Biochemist: How does a small helical protein cover a surface where aromatic rings sit among acidic and basic side chains, without leaving charges stranded? That is the problem posed by this site on a bacterial VirE N-terminal domain protein.

The target sequence is: MTNDFSYFRAPITNIAPHSAFSLLDAYHYITGGIAKETTAHLRTLSGKAHTIYKQNSFDFCTFSGIFSTRRSGDLLRHSSLVCFDFDHLPDVEGTFNVLLKDKYFPTLLLFRSPSGDGLKWVISMERQFLCRERFFPLENQVDYHPSFFKSVSYYLLKEYGLTTDKSGKDIVRACFLPYDPNAYINEKILQ

The starting minibinder, 65 residues long, is: DKERERLKDMLERALKRKFLAALRNVFEAQAASGGKISDEETQRRKDAAHEKFQRDLDRLQKAFA

Here is the predicted structure of the unmutated complex.
Amino acid sequence: MTNDFSYFRAPITNIAPHSAFSLLDAYHYITGGIAKETTAHLRTLSGKAHTIYKQNSFDFCTFSGIFSTRRSGDLLRHSSLVCFDFDHLPDVEGTFNVLLKDKYFPTLLLFRSPSGDGLKWVISMERQFLCRERFFPLENQVDYHPSFFKSVSYYLLKEYGLTTDKSGKDIVRACFLPYDPNAYINEKILQ
Amino acid sequence: DKERERLKDMLERALKRKFLAALRNVFEAQAASGGKISDEETQRRKDAAHEKFQRDLDRLQKAFA
């Protein structure tokens, strides 16, 4: 599928993909309980223990696309997806609702971070975000990704006062897959 | 054929870039106004940019239909 991306098993130092995920696969992983105990345990930890446990125990994906290995030169196909990370939010649920209601950038996937105090927001760089062949050369997608990320990040800051983690501009950015039973997925993907 | 679809995709990308630039320009104009452009007017300008983007996309899709 043109919107698929690489899924990796823990630990974060693993650069070899396990398989490809669709958005629906990620949604089922996140809501389905696979990471339930892992997420609950992480939330009892702090400081270095929290960081080490997360890095060693959480599976992850590269929403940007399919990789042969998780290195910048090894992207094989861009998914057209970009993930925005929001850390340490004072009102996670309020921000969740604000992002869902945005009329210029329709949400494809939205879920709470492993720590529970942040959000991960996944949208498409393209006009049509559902399973359609794209004829862009890979290098055009690689060049566009950081500029799209920066443009949307600017919008989020000005519109909502939301600051994104700048690492999301990097196509190799790993996104941990937590348990969130109240994650959102776009209804068009469920059809 | 593949060249036609590639051109369509490239033109859609150009329209998307114009929309993103228009959003930025709306915020920059408000900031430069010294308070003379209201939040309500800024919202109207953002919506207008979005509507233009949608119209241009529809025209593009019809041209390539």
């Amino acid at each position: 599928m043109t919107n698929d991306f690489s899924y990796f098993r823990a630990p974060i130092t693993n650069i070899a993909p396990h398989s490809a995920f669709s958005l629906l696969d990620a949604y089922h992983y996140i809501t389905g309980g696979i990471a339930k105990e892992t997420t609950a345990h992480l939330r009892t930890l702090s400081g270095k223990a929290h960081t080490i446990y997360k890095q060693n125990s959480f599976d992850f994906c590269t929403f940007s696309g399919i990789f042969s290995t998780r290195r910048s030169g090894d992207l094989l196909r861009h998914s057209s997806l970009v993930c925005f990370d929001f850390d340490h939010l004072p009102d996670v649920e309020g921000t969740f609702n604000v992002l869902l209601k945005d009329k210029y950038f329709p949400t494809l996937l939205l879920f709470r971070s492993p720590s529970g105090d942040g959000l991960k927001w996944v949208i498409s760089m393209e006009r049509q975000f559902l399973c359609r062949e794209r004829f862009f050369p890979l290098e055009n997608q690689v060049d566009y990704h950081p500029s799209f990320f920066k443009s949307v990040s600017y919008y989020l800051l000005k519109e909502y006062g939301l600051t994104t983690d700048k690492s999301g501009k990097d196509i190799v950015r790993a996104c941990f897959l937590p348990y969130d039973p109240n994650a959102y997925i776009n209804e068009k993907i469920l059809q | 054929d593949k060249e036609r679809e590639r051109l369509k995709d490239m033109l859609e990308r150009a329209l998307k870039r114009k929309f993103l630039a228009a959003l930025r320009n709306v915020f920059e104009a408000q900031a430069a106004s010294g308070g003379k452009i209201s939040d309500e007017e800024t919202q109207r300008r953002k919506d207008a940019a979005h509507e233009k983007f949608q119209r241009d996309l529809d025209r593009l899709q019809k041209a390539f239909a």

Structural biologist: Every structure here is computed, and every statement about binding is inferred from those models, with nothing measured. The target residues we discuss are all numbered above 100, so lower numbers belong to the binder. Its first helix runs from the target's F135 loop, past Y144, to Y154 and Y155. Its second helix meets K103, Y104 and R127. Each round makes a mutation in the baseline, the best design so far.

Biochemist: What happens with Q54->N, in the second helix?

Structural biologist: It is predicted to bind far worse, so the baseline stays. Q54 has no persistent partner, whereas N54 hydrogen-bonds to the target's R127. However, the binder shifts: D9 loses its hydrogen bond to the F135 backbone, and R13 loses its salt bridge to E126 and its contact with F136. Those distant losses probably outweigh the local gain.

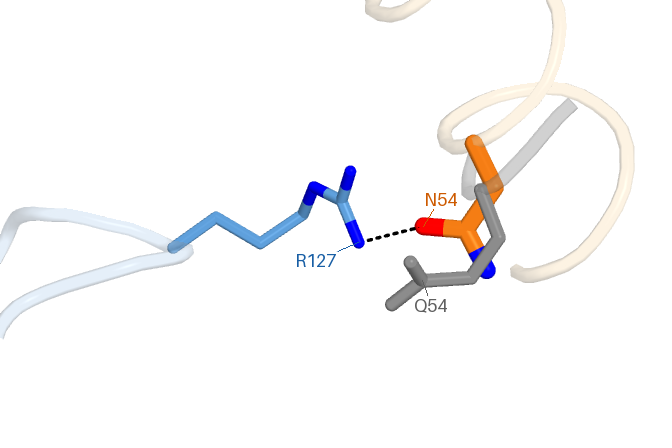
Q54->N beside target R127, with the old side chain in gray, the new one in orange and the target's residues in blue. Each close-up shows one of several predicted models, with close polar atoms joined by dashes; only those that persist from model to model count as bonds in the text.

Biochemist: And R6->W, near the start of the first helix?

Structural biologist: Predicted binding is essentially unchanged, and the mutation is not kept. R6 rests against the target's F135 and P137. Tryptophan still touches F135 and hydrogen-bonds to its backbone, but gives up P137, while Q61 loses its hydrogen bond to R127. It looks like an even trade.

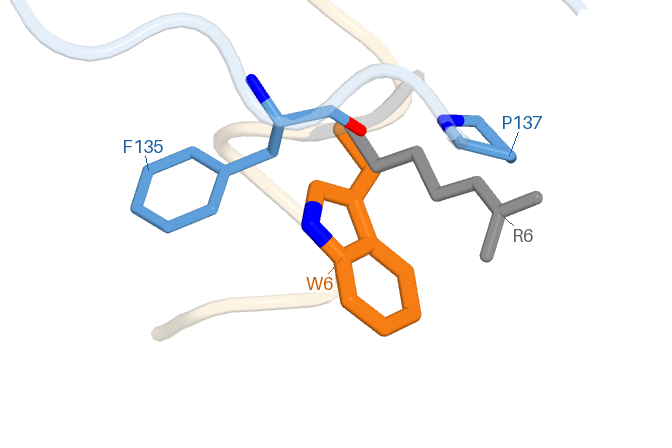
R6->W with target residues F135 and P137.

Biochemist: What does L23->A do, further along that helix?

Structural biologist: The modelled interface deteriorates sharply, so leucine stays. L23 nestles among the target's Y104, F105 and Y155, and with alanine the binder cannot be placed reliably. A methyl group is presumably too small to fill the space between those rings.

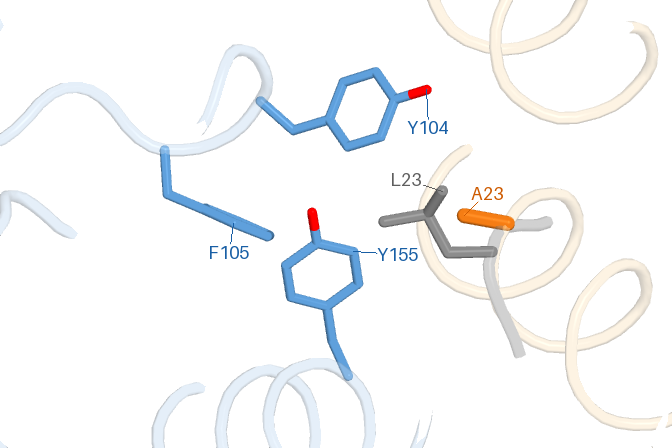
L23->A overlaid on the baseline pose, with target Y104, F105 and Y155.

Biochemist: How about E12->H, also in the first helix?

Structural biologist: It is computed to be strongly unfavorable and is dropped. E12 only grazes the target's R127, while histidine lies against both E126 and R127. Meanwhile D9 loses its bond to the F135 backbone and ends up near the similarly charged E126. R13 loses its hydrogen bond to Q141, and L23 parts from Y104. Accommodating the ring seems to disturb contacts along the helix.

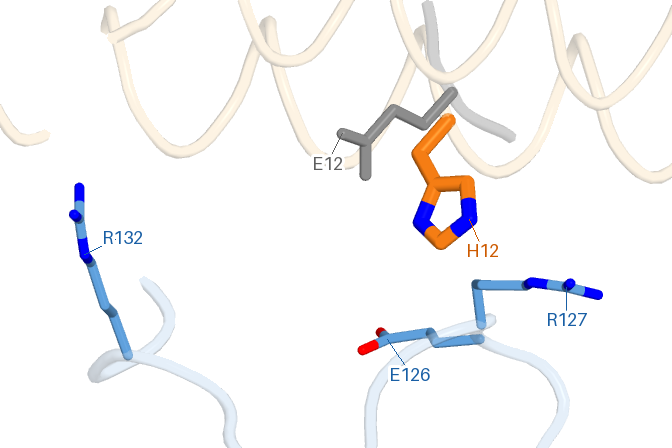
E12->H with target E126, R127 and R132.

Biochemist: What is the prediction for D47->S, in the second helix?

Structural biologist: It is expected to reduce affinity greatly, and aspartate is retained. D47 forms a salt bridge with the target's K103 and hydrogen bonds with Y104, including a backbone interaction. The serine variant has no dependable binding pose. Being shorter and neutral, serine probably cannot hold this loop as a carboxylate does.

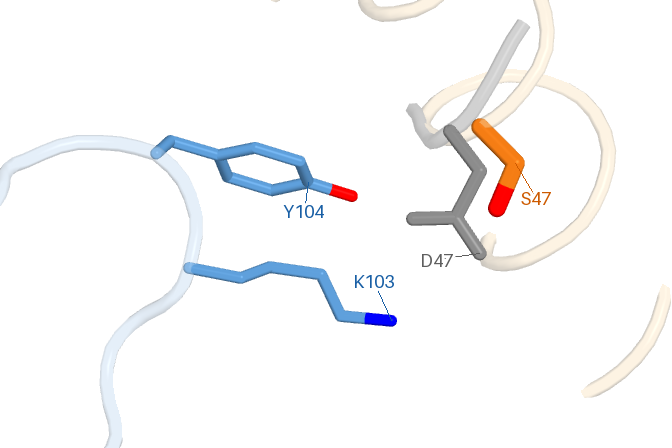
D47->S overlaid on the baseline pose, with target K103 and Y104.

Biochemist: Back at position 12, what about E12->D?

Structural biologist: The predicted effect is negative, so E12 remains. Where glutamate brushes R127, the shorter aspartate puts its charge near the target's acidic E126. K16 gains a hydrogen bond to the M125 backbone and Q61 gains one to Q128, but D9 loses its bond to F135, and R13 loses E126 and F136. Repulsion may drive this rearrangement.

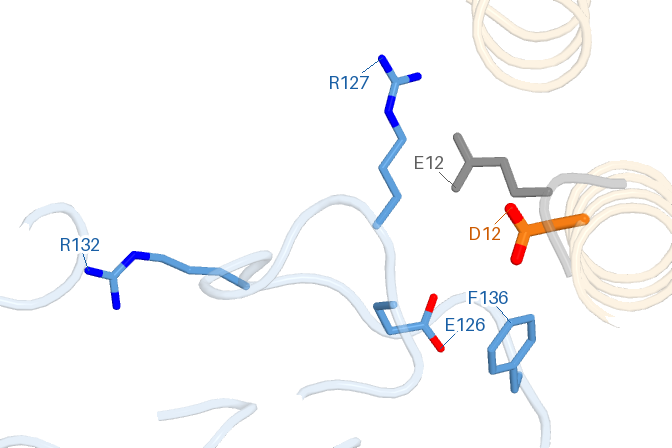
E12->D with target E126, R127, R132 and F136.

Biochemist: How does R24->W fare, in the first helix?

Structural biologist: This variant is predicted to bind much worse and is set aside. R24 lies along the target's Y154, but with tryptophan no trustworthy pose emerges. A rigid, bulky indole may not fit where a flexible chain does, or the positive charge may matter.

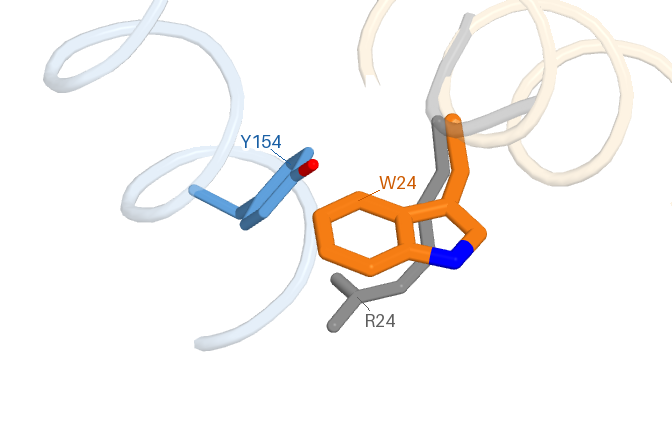
R24->W overlaid on the baseline pose, with target Y154.

Biochemist: And K46->Q, in the second helix?

Structural biologist: The predicted effect is strongly negative, so lysine stays. K46 leans on the target's Y104 while its amino group pairs with E159. Glutamine cannot form that salt bridge, which may be why the binder's placement becomes uncertain.

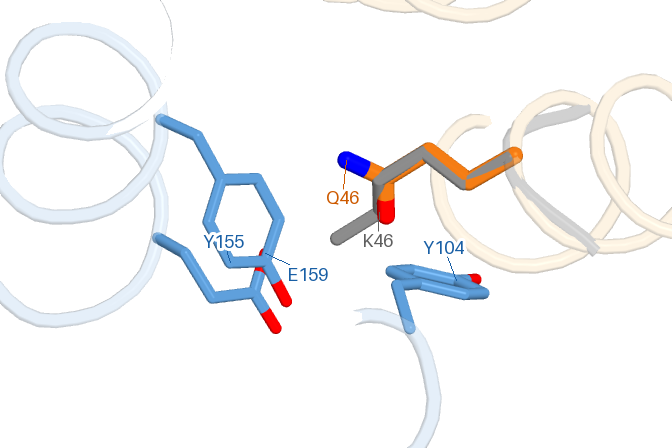
K46->Q overlaid on the baseline pose, with target Y104, Y155 and E159.

Biochemist: What does the round with R6->Y give?

Structural biologist: It is expected to enhance affinity, and it becomes the baseline. Arginine touches the target's F135 and P137, whereas tyrosine touches just P137, and Q61 loses its hydrogen bond to R127. Aromatic rings often sit well against proline, and the tryptophan variant lacks that contact, so this pairing may be the benefit. The contacts alone do not establish it.

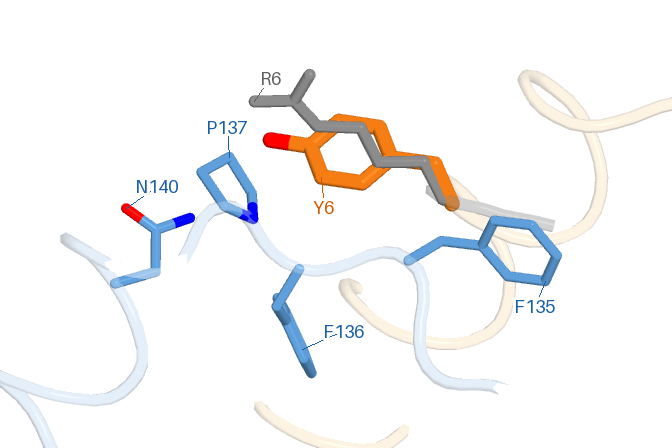
R6->Y with target F135, F136, P137 and N140.

Biochemist: With Y6 in place, what about R13->H in the same helix?

Structural biologist: The modelled interface deteriorates, and arginine is kept. Histidine preserves the contacts with the target's F136 and Y144, but loses the salt bridge to E126 and the hydrogen bond to Q141. Shorter and mostly uncharged, it apparently replaces only the nonpolar part of arginine's role.

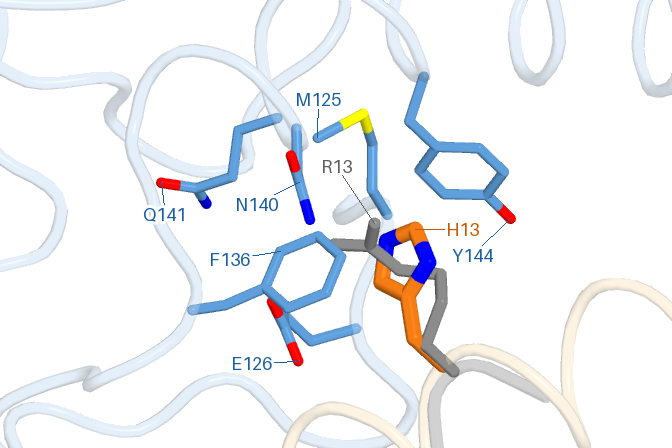
R13->H with target residues including E126, F136, Q141 and Y144.

Biochemist: What happens with R24->K?

Structural biologist: The predicted effect is neutral, so the baseline keeps R24. Lysine lies against the target's Y154 as arginine does, and elsewhere E12 gains a salt bridge to R134. Taken with the tryptophan result, this suggests that position 24 suits a long, flexible, positive side chain.

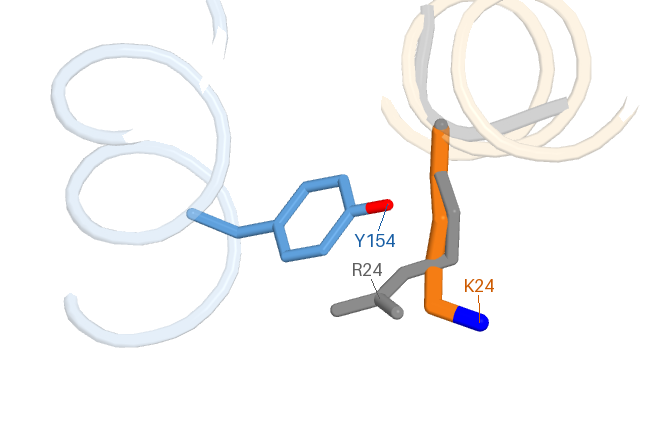
R24->K beside target Y154.

Biochemist: And E12->T?

Structural biologist: It is expected to reduce affinity substantially and is not carried forward. Neither glutamate in this baseline nor threonine holds a lasting contact with the target, so the contacts do not explain the result. Threonine, aspartate and histidine all favor helices less than glutamate does, which is one possible common cause.

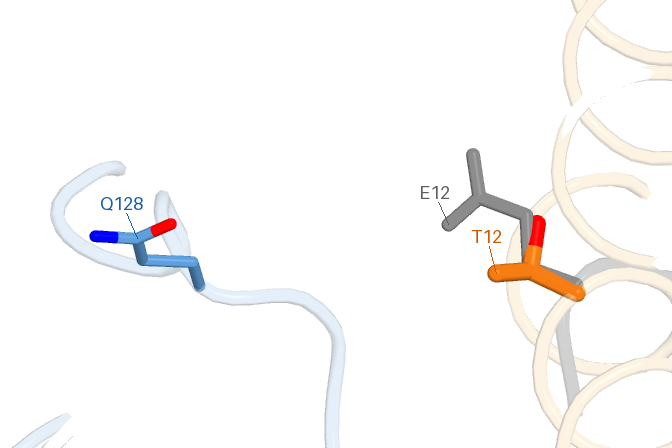
E12->T with target Q128.

Biochemist: What about M10->K, in the first helix?

Structural biologist: The modelled interface improves, and K10 joins Y6 in the baseline. Methionine only skims the target's F136, and lysine has no regular partner, but their neighbors rearrange. K8 now meets R134, and D9 leaves F136 to touch P137 and hydrogen-bond to N140. R13 gives up F136 and Q141. The benefit seems indirect, perhaps from a different seating of the helix against this loop.

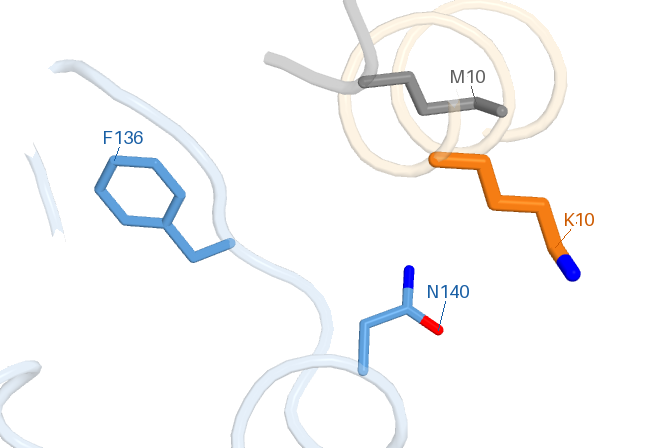
M10->K with target F136 and N140.

Biochemist: How does Q54->N behave on this baseline?

Structural biologist: It is predicted to bind about equally well, and Q54 stays. Glutamine now rests against the target's R127 and hydrogen-bonds to it. Asparagine also hydrogen-bonds there, adding a backbone interaction, while K8 loses R134 and L23 loses Y104. The large predicted penalty seen in the starting design is absent, so a mutation's effect can depend on the surrounding sequence.

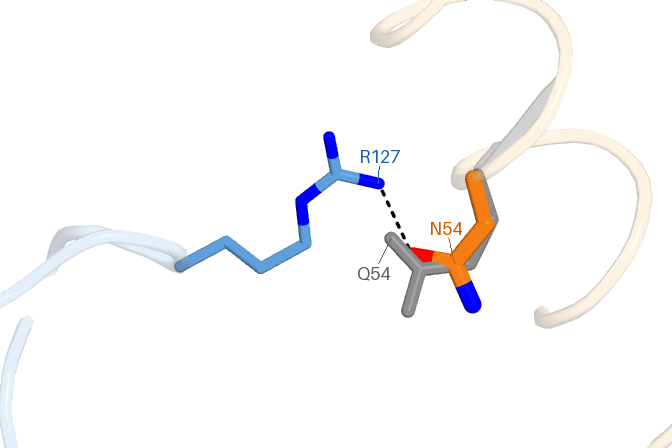
Q54->N beside target R127.

Biochemist: What is the outcome for R13->M?

Structural biologist: It is computed to be highly unfavorable and is discarded. Methionine keeps the target's Y144 and picks up F136, but cannot pair with E126. D9 returns to F136 at the expense of P137 and N140, and E12 loses the salt bridge to R134 that it has in this baseline. As with histidine, touching the aromatic rings seems insufficient without the positive charge.

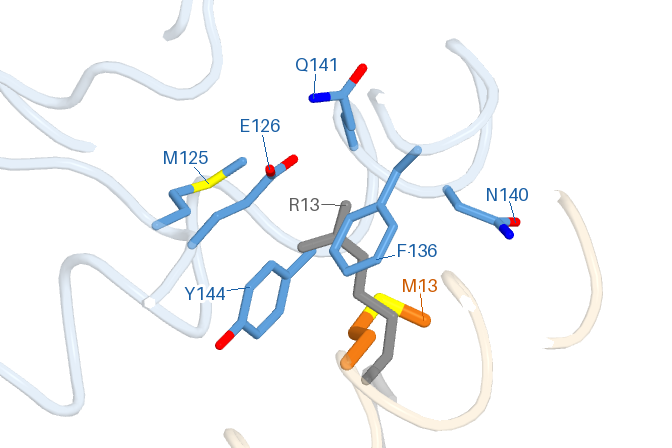
R13->M with target residues including E126, F136, N140 and Y144.

Biochemist: And E5->Q, near the binder's amino terminus?

Structural biologist: The modelled interface deteriorates markedly, so glutamate remains. E5 sits against the target's F135, whereas glutamine makes no sustained contact. Y6, D9 and R13 all gain contact with F136, while D9 leaves P137 and K8 leaves R134. That also separates the like charges of K8 and R134, but the altered fit along the loop apparently costs more.

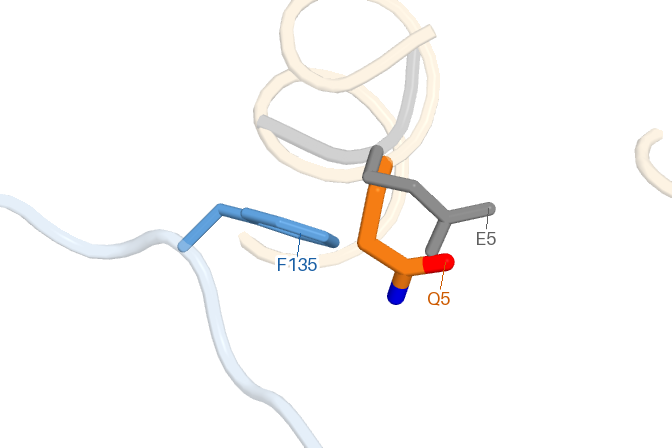
E5->Q beside target F135, with the baseline binder overlaid on the variant's pose.

Biochemist: What does D9->G do, a turn further along?

Structural biologist: The variant is predicted to bind far worse, and D9 is retained. Aspartate touches the target's P137 and hydrogen-bonds to N140, while glycine scarcely reaches F136. Y6 also loses its present contact with F135, K8 loses R134, and K16 loses a salt bridge to E126. Glycine removes the side chain and probably loosens the helix too.

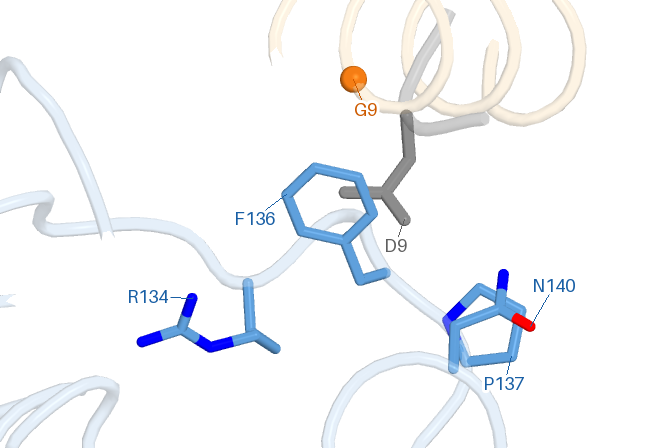
D9->G with target R134, F136, P137 and N140.

Biochemist: How about F27->Q, toward the other end of that helix?

Structural biologist: The predicted effect is large and negative, so phenylalanine stays. F27 fits against the target's Y154, Y155, K158 and E159, and the glutamine variant has no well-defined pose. A polar amide is probably a poor substitute for a broad ring that can cover tyrosines and the hydrocarbon portions of charged side chains.

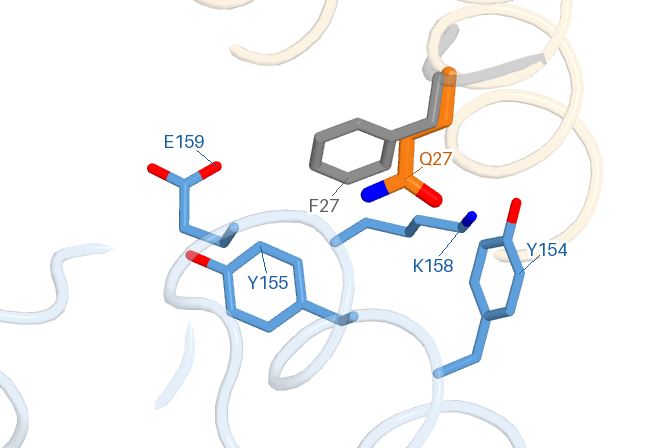
F27->Q overlaid on the baseline pose, with target Y154, Y155, K158 and E159.

Biochemist: Which design comes out best overall?

Structural biologist: The one carrying R6->Y/M10->K, which is predicted to bind far better than the start and has a confidently modelled interface. In that model, Y6 touches the target's F135 and P137 and hydrogen-bonds to E139.

Its sequence is: DKEREYLKDKLERALKRKFLAALRNVFEAQAASGGKISDEETQRRKDAAHEKFQRDLDRLQKAFA

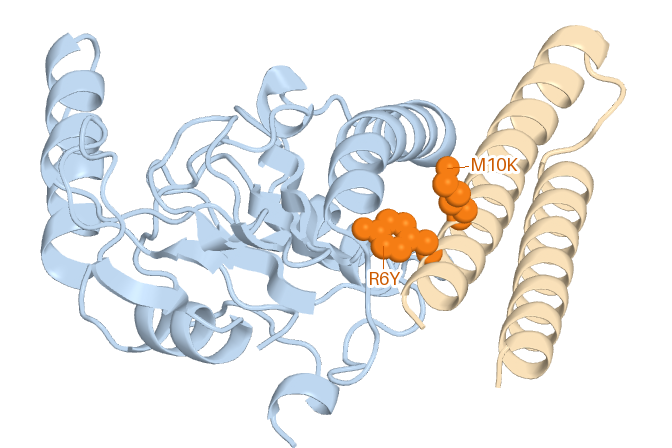
The whole final complex, with the target in pale blue, the binder in pale orange and the side chains of R6->Y/M10->K as orange spheres.

Biochemist: So what does this target want from a binder?

Structural biologist: The predictions favor substantial hydrophobic side chains at binder positions 23 and 27, with leucine among the target's Y104, F105 and Y155, and phenylalanine against Y154 and Y155. They also favor complementary charges: R13 for E126, K46 for E159 and D47 for K103. Position 24 accepts arginine or lysine against Y154.

Along the target's loop from R134 to P137, the models prefer glutamate at binder positions 5 and 12, tyrosine at 6 and aspartate at 9. Lysine is favored over methionine at 10, although it has no direct partner. Glutamine is the safer choice at 54, beside R127.

The predictions argue against shrinking L23, making F27 polar, neutralizing E5 or the salt-bridging residues, and placing tryptophan at 24. They also disfavor glycine at 9 and weaker helix formers at 12, even where the residue being replaced hardly meets the target.